Designing a minibinder against DarP

The target is the dual-action ribosomal maturation protein DarP from Burkholderiaceae.

Target sequence: MPPMTRNSRTSPRNASGFPGQFAPEPAEDDDLPKSKSQKKRDMLALQDLGVELEALPKDRLARVPMPEALADAIRDARRITNHEGKRRQMQFVGKVMRKLDDDEVDAIQRVLEGFKGASKAETAKLHLVERWRELLLADDAALTKFLAEHPASDVQALRNIIRNARKEHEMNKPPRYFRELFQAIKNALESKKAAASDEPQAEPDAEE

Starting binder sequence: DRRYYLRLFARYFRSFARRYADFFSRSKRRRLFRIFLESFREGLAEADDEEERLEAYFEFRSWVRYWFRQGLRKVRRR

All structures and binding outcomes here are computed predictions, and none comes from an experiment.

Problem: What does the replacement I35F, in the binder's second helix, do to the starting design?

Solution: Predicted affinity increases. I35 has no consistent contact, whereas F35 grazes the target's loop at N172, K173 and P174. Binder F60 also settles against target P175, though binder W67 loses a hydrogen bond to the backbone of target H169. The longer reach of the ring probably helps cover this loop. This candidate becomes the baseline.

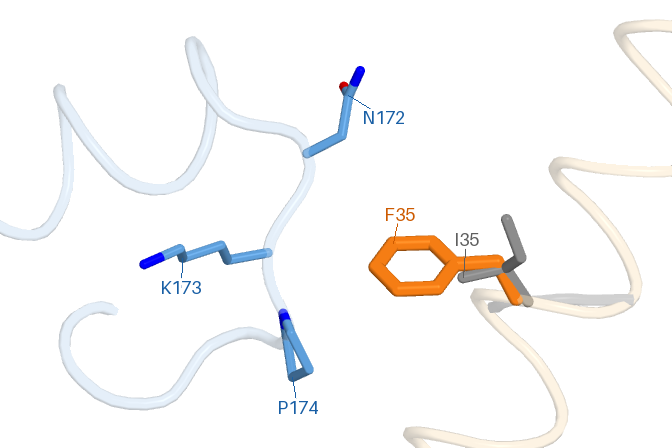
I35F beside target N172, K173 and P174, with the old side chain gray, the new one orange and target residues blue. Each close-up shows one of several predicted models, with close polar atoms joined by dashes; a bond that most other predictions lack is treated as absent in the text.

Problem: How does the baseline respond to E59Y+Q70H, both in the third helix?

Solution: The candidate is a much poorer predicted binder and is dropped. In the baseline, E59 forms a salt bridge with target R179, hydrogen bonds to R133 and Q183, and lies against F182, while Q70 rests on target H169. The candidate has no reliable modelled position. Tyrosine may crowd its site, but the two replacements cannot be judged separately.

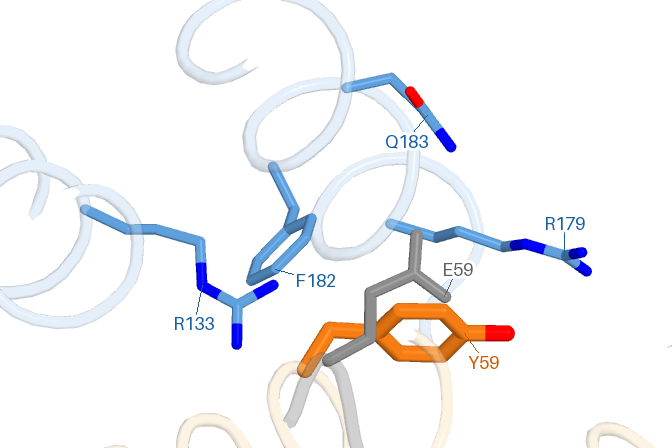
E59Y with target R133, R179, F182 and Q183.

Problem: What follows from S62H in the third helix?

Solution: Predicted affinity decreases, so S62 stays. Serine sits against target E130 and hydrogen bonds to R133. Histidine bonds to E130 instead, and the binder shifts, pulling its L54 off target L126 and its E55 off K186. Despite new contacts elsewhere, the ring may be too bulky here.

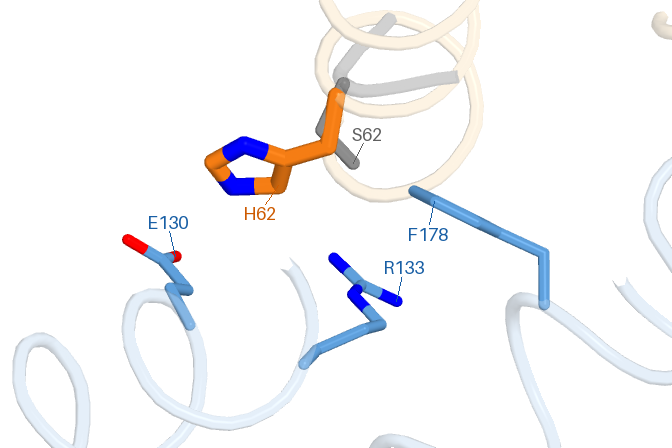
S62H near target E130, R133 and F178, with the old binder overlaid on the new pose.

Problem: How does F58W+W67N, in the same helix, compare with the baseline?

Solution: It is a poorer predicted binder and is set aside. W58 touches the same target residues as F58: L126, H127, E130 and F182. N67 stays against target H169 and adds a hydrogen bond, and the binder moves. Losing the broad ring of W67 could be the cost, but neither replacement is tested alone.

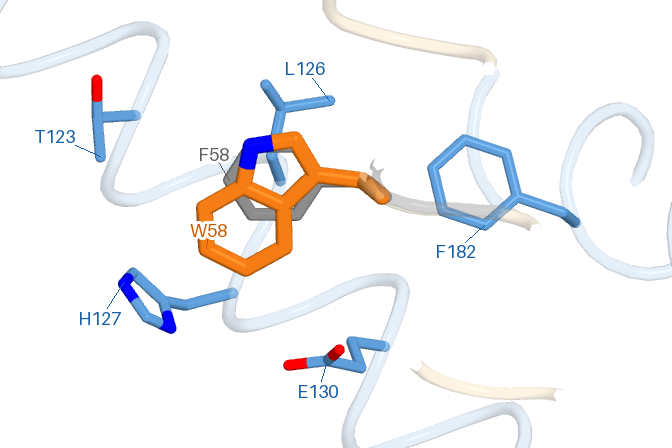
F58W among target L126, H127, E130 and F182, with the old binder superimposed on the new pose.

Problem: What is the effect of K74Q, near the binder's C terminus?

Solution: Predicted affinity is about the same, and K74 is retained. Lysine only brushes target H169 and E170, and glutamine brushes H169 alone. Binder W67 regains its hydrogen bond to the H169 backbone, without evident benefit.

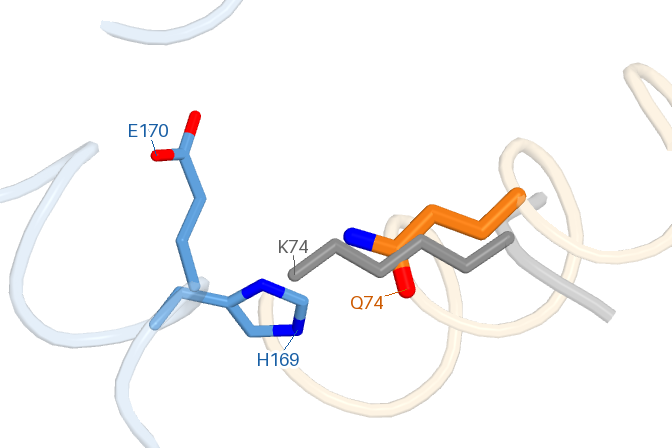
K74Q beside target H169 and E170.

Problem: What happens with F58M alone?

Solution: Predicted affinity decreases, and the baseline stands. Methionine keeps contact with target L126, H127 and E130 but loses F182. In this pose the aromatic ring seems to fill the site better than a flexible chain, even though binder W63 gains contact with target P174.

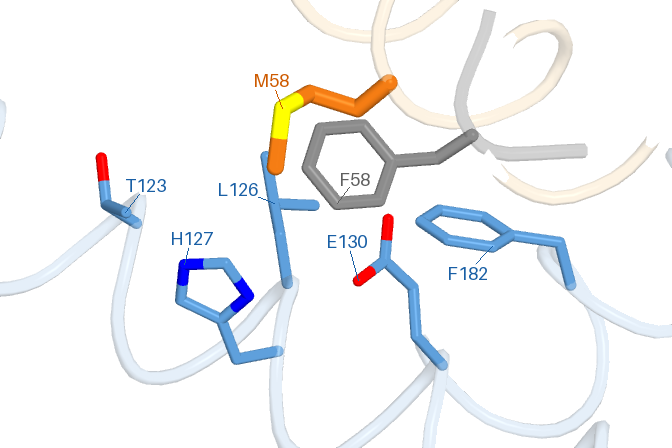
F58M with target L126, H127, E130 and F182.

Problem: How does K74N fare?

Solution: The candidate is a comparable predicted binder and is not adopted. Like glutamine, asparagine skims target H169 and loses the light touch on E170. Binder E59 also gives up its hydrogen bond to target Q183. Together, the two candidates suggest that the charge at position 74 matters little.

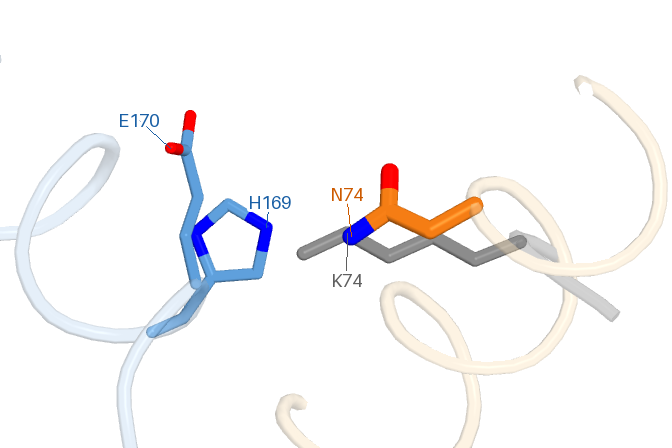
K74N next to target H169 and E170.

Problem: What does E59Q, which swaps an acid for its neutral amide, do?

Solution: It makes a better predicted binder. Q59 gives up the salt bridge with target R179 and the bond to Q183, but still lies against R179 and F182 and hydrogen bonds to R133. The binder shifts, bringing its S62 onto target F178 and its W63 onto P174, while its L54 leaves target L126. Binder E55 leaves target K186 and also escapes the like charge of E122. The gain plausibly comes from this reseating, which seems to outweigh the lost salt bridge. The baseline is now I35F+E59Q.

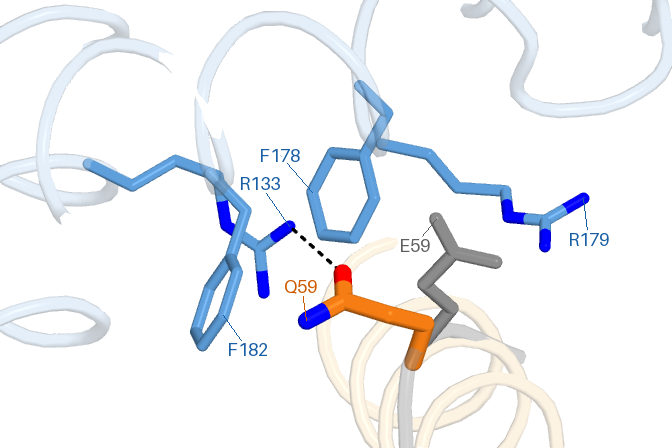
E59Q with target R133, F178, R179 and F182, the old binder overlaid on the new pose.

Problem: What comes of G43M in the second helix?

Solution: Predicted affinity decreases sharply, so glycine remains. G43 just reaches target R179, and with methionine the binder cannot be placed with confidence. There may be no room for a long side chain here.

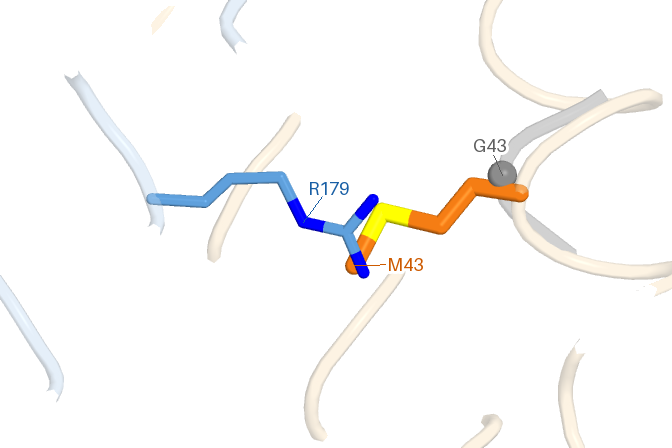
G43M near target R179, with the candidate superimposed on the earlier pose.

Problem: How does E55L+R65Y, in the third helix, perform?

Solution: This is a far poorer predicted binder and is discarded. In the baseline, E55 only grazes target Q183 and R65 has no lasting partner. L55 meets target F182 and K186, and Y65 hydrogen bonds to E134, but the binder adopts a different pose. These added contacts do not explain the loss, and neither replacement can be singled out.

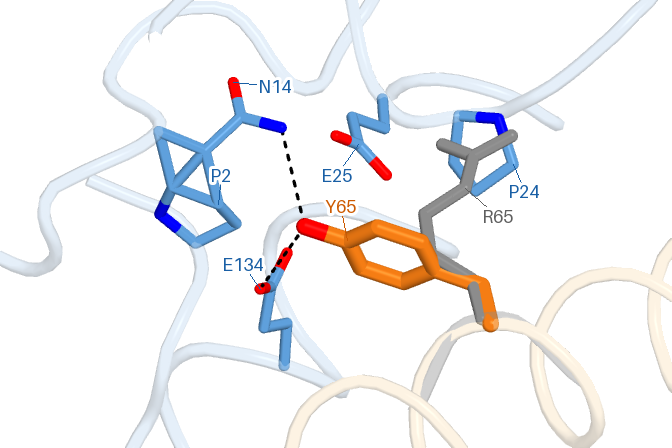
R65Y with target E134, P2, N14, P24 and E25, the old binder overlaid on the new pose.

Problem: What does F58R do to the current baseline?

Solution: Predicted affinity hardly changes, and F58 is kept. Since E59Q, F58 has had no persistent target contact, and arginine makes none either, although the binder shifts. A position that was sensitive to methionine in the earlier pose now appears to lie outside the interface.

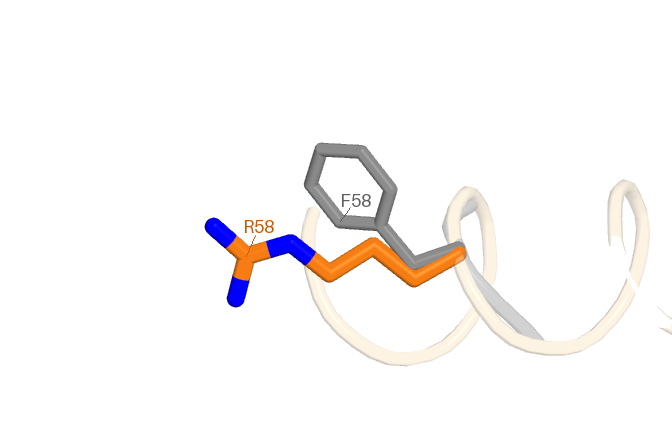
F58R, with the old binder overlaid on the new pose and no target residue near enough to draw.

Problem: What is the result of Q70V?

Solution: The candidate and the baseline are similar predicted binders, so Q70 stays. Valine rests on target H169 as glutamine does, with a shift in pose. This contact apparently does not need the amide.

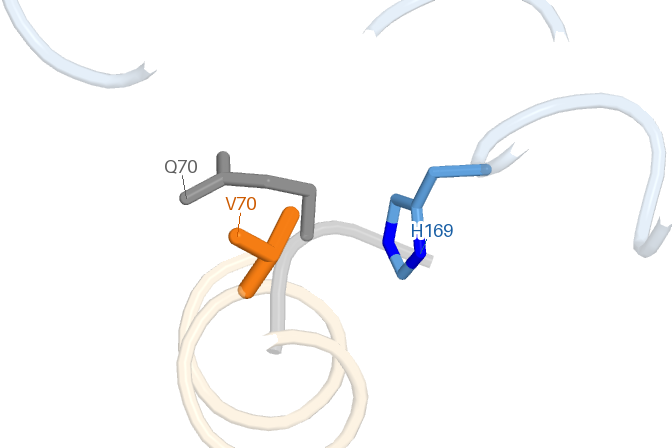
Q70V against target H169.

Problem: How does F35K affect the design?

Solution: Predicted affinity decreases greatly, and F35 is retained. The ring by now lies against target N172 and K173. Lysine instead hydrogen bonds to N172, including its backbone, and the binder shifts. Binder Q59 loses its bond to target R133, and binder W63 leaves P174. As with I35F, the loop seems to favor an aromatic surface, and a positive charge may sit badly near target K173.

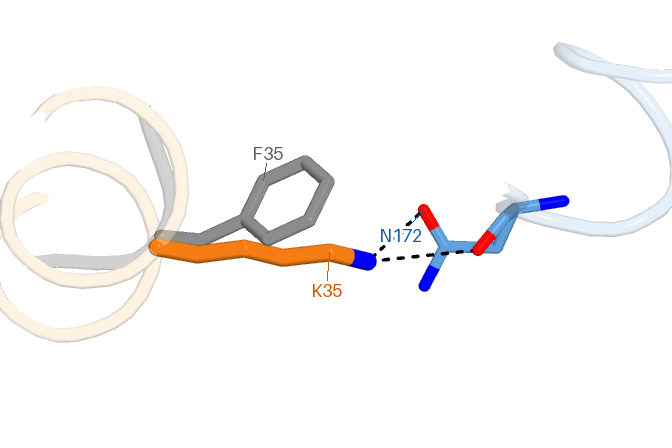
F35K at target N172, with the old binder superimposed on the new pose.

Problem: What about Y4F in the first helix?

Solution: Predicted affinity stays roughly level, and the baseline is unchanged. Y4 has no regular contact. In a shifted pose, F4 meets target P65, P67 and E104, binder L8 touches P65, and binder R11 forms a salt bridge with target E68. These contacts lie outside the main site and bring no evident gain.

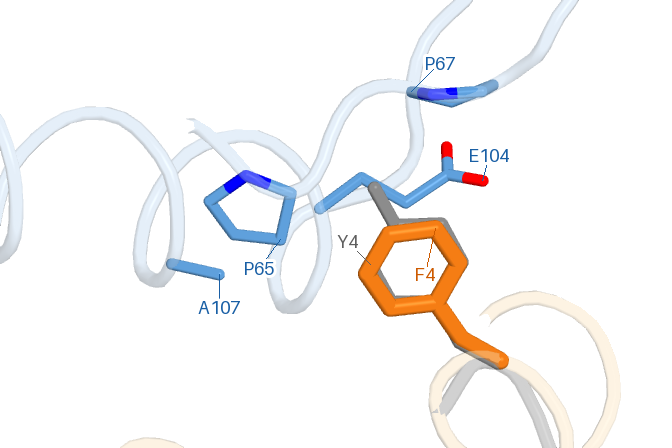
Y4F near target P65, P67, E104 and A107, with the old binder overlaid on the new pose.

Problem: How does R65K+Y66N, in the third helix, compare?

Solution: The candidate is a much poorer predicted binder and is not carried forward. Neither arginine nor lysine at 65 holds a target contact. Y66 spans target L137, H169 and F178, whereas N66 keeps only F178, and the binder takes a different pose. Loss of the ring is a plausible cause, though the paired replacement leaves that unproven.

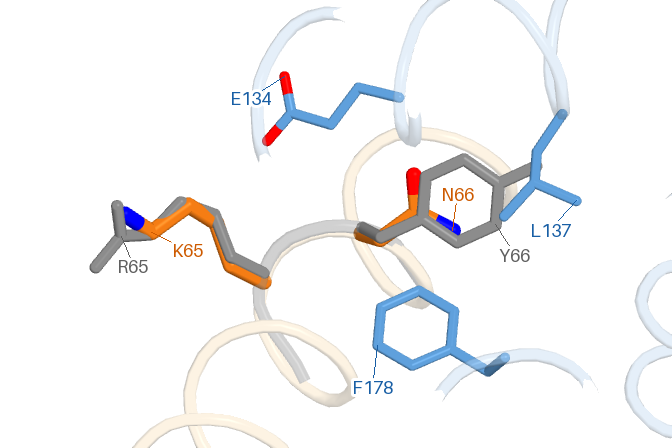
R65K+Y66N with target E134, L137 and F178, the old binder overlaid on the new pose.

Problem: What does S62A+Y66W, also in the third helix, do?

Solution: Predicted affinity increases. S62 lies against target F178, while A62 lightly touches E130, R133 and F178. W66 covers L137, H169 and F178, as tyrosine does. The binder shifts, and its W67 loses a hydrogen bond to target N172. A larger ring may fill this largely nonpolar patch better, with alanine leaving room nearby, but the credit belongs to the pair. Both replacements are kept.

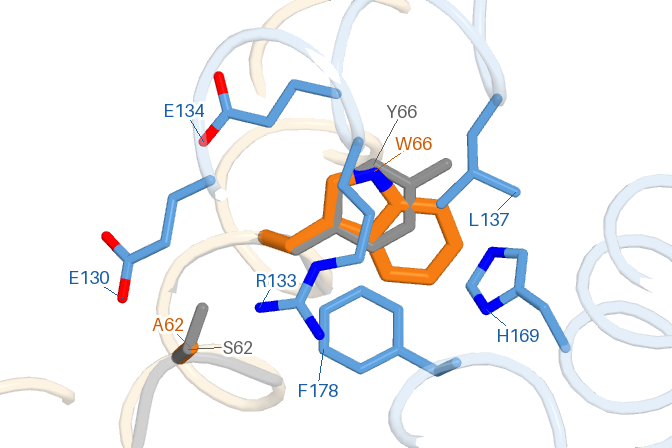
S62A+Y66W with target E130, R133, E134, L137, H169 and F178, the old binder overlaid on the new pose.

The best design overall is I35F+E59Q+S62A+Y66W, a far better predicted binder than the start, with a confidently modelled interface.

Final binder sequence: DRRYYLRLFARYFRSFARRYADFFSRSKRRRLFRFFLESFREGLAEADDEEERLEAYFQFRAWVRWWFRQGLRKVRRR

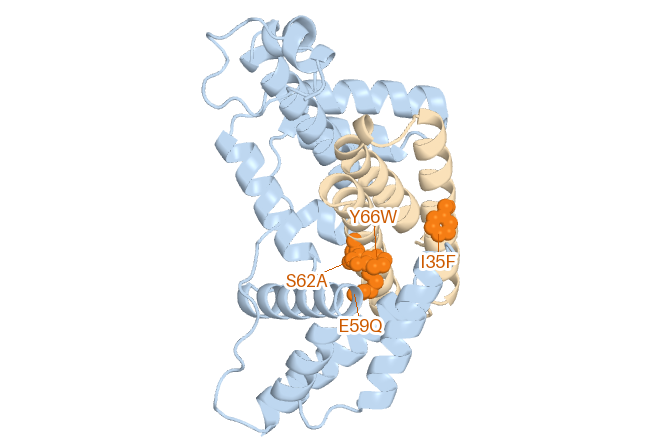
The final complex, with the target pale blue, the binder pale orange and side chains that differ from the start as orange spheres.

The predictions favor a binder that covers the target's loop from N172 to P175 and the neighboring helical surface with aromatic rings. Binder F35 lies on N172 and K173, F60 on P175 and R179, W63 on P174, P175 and F178, W66 on L137, H169 and F178, and W67 on H169. Binder S39 adds contact with P174. At binder position 59, neutral glutamine is preferred to glutamate, bonding to target R133 and resting on R179 and F182. Binder E55 and R69 form salt bridges with target R179 and E134, respectively.

The predictions also favor small residues at binder positions 43 and 62, and disfavor lysine at 35. Candidates that trade the ring at 66 or 67 for asparagine, or put tyrosine at 59 or 65, are poorer predicted binders, although each carries a second replacement. Positions 4, 70 and 74 tolerate the changes tried, as does 58 once it leaves the interface. Extra hydrogen bonds or outlying contacts seem to be worth less than keeping the aromatic face well seated.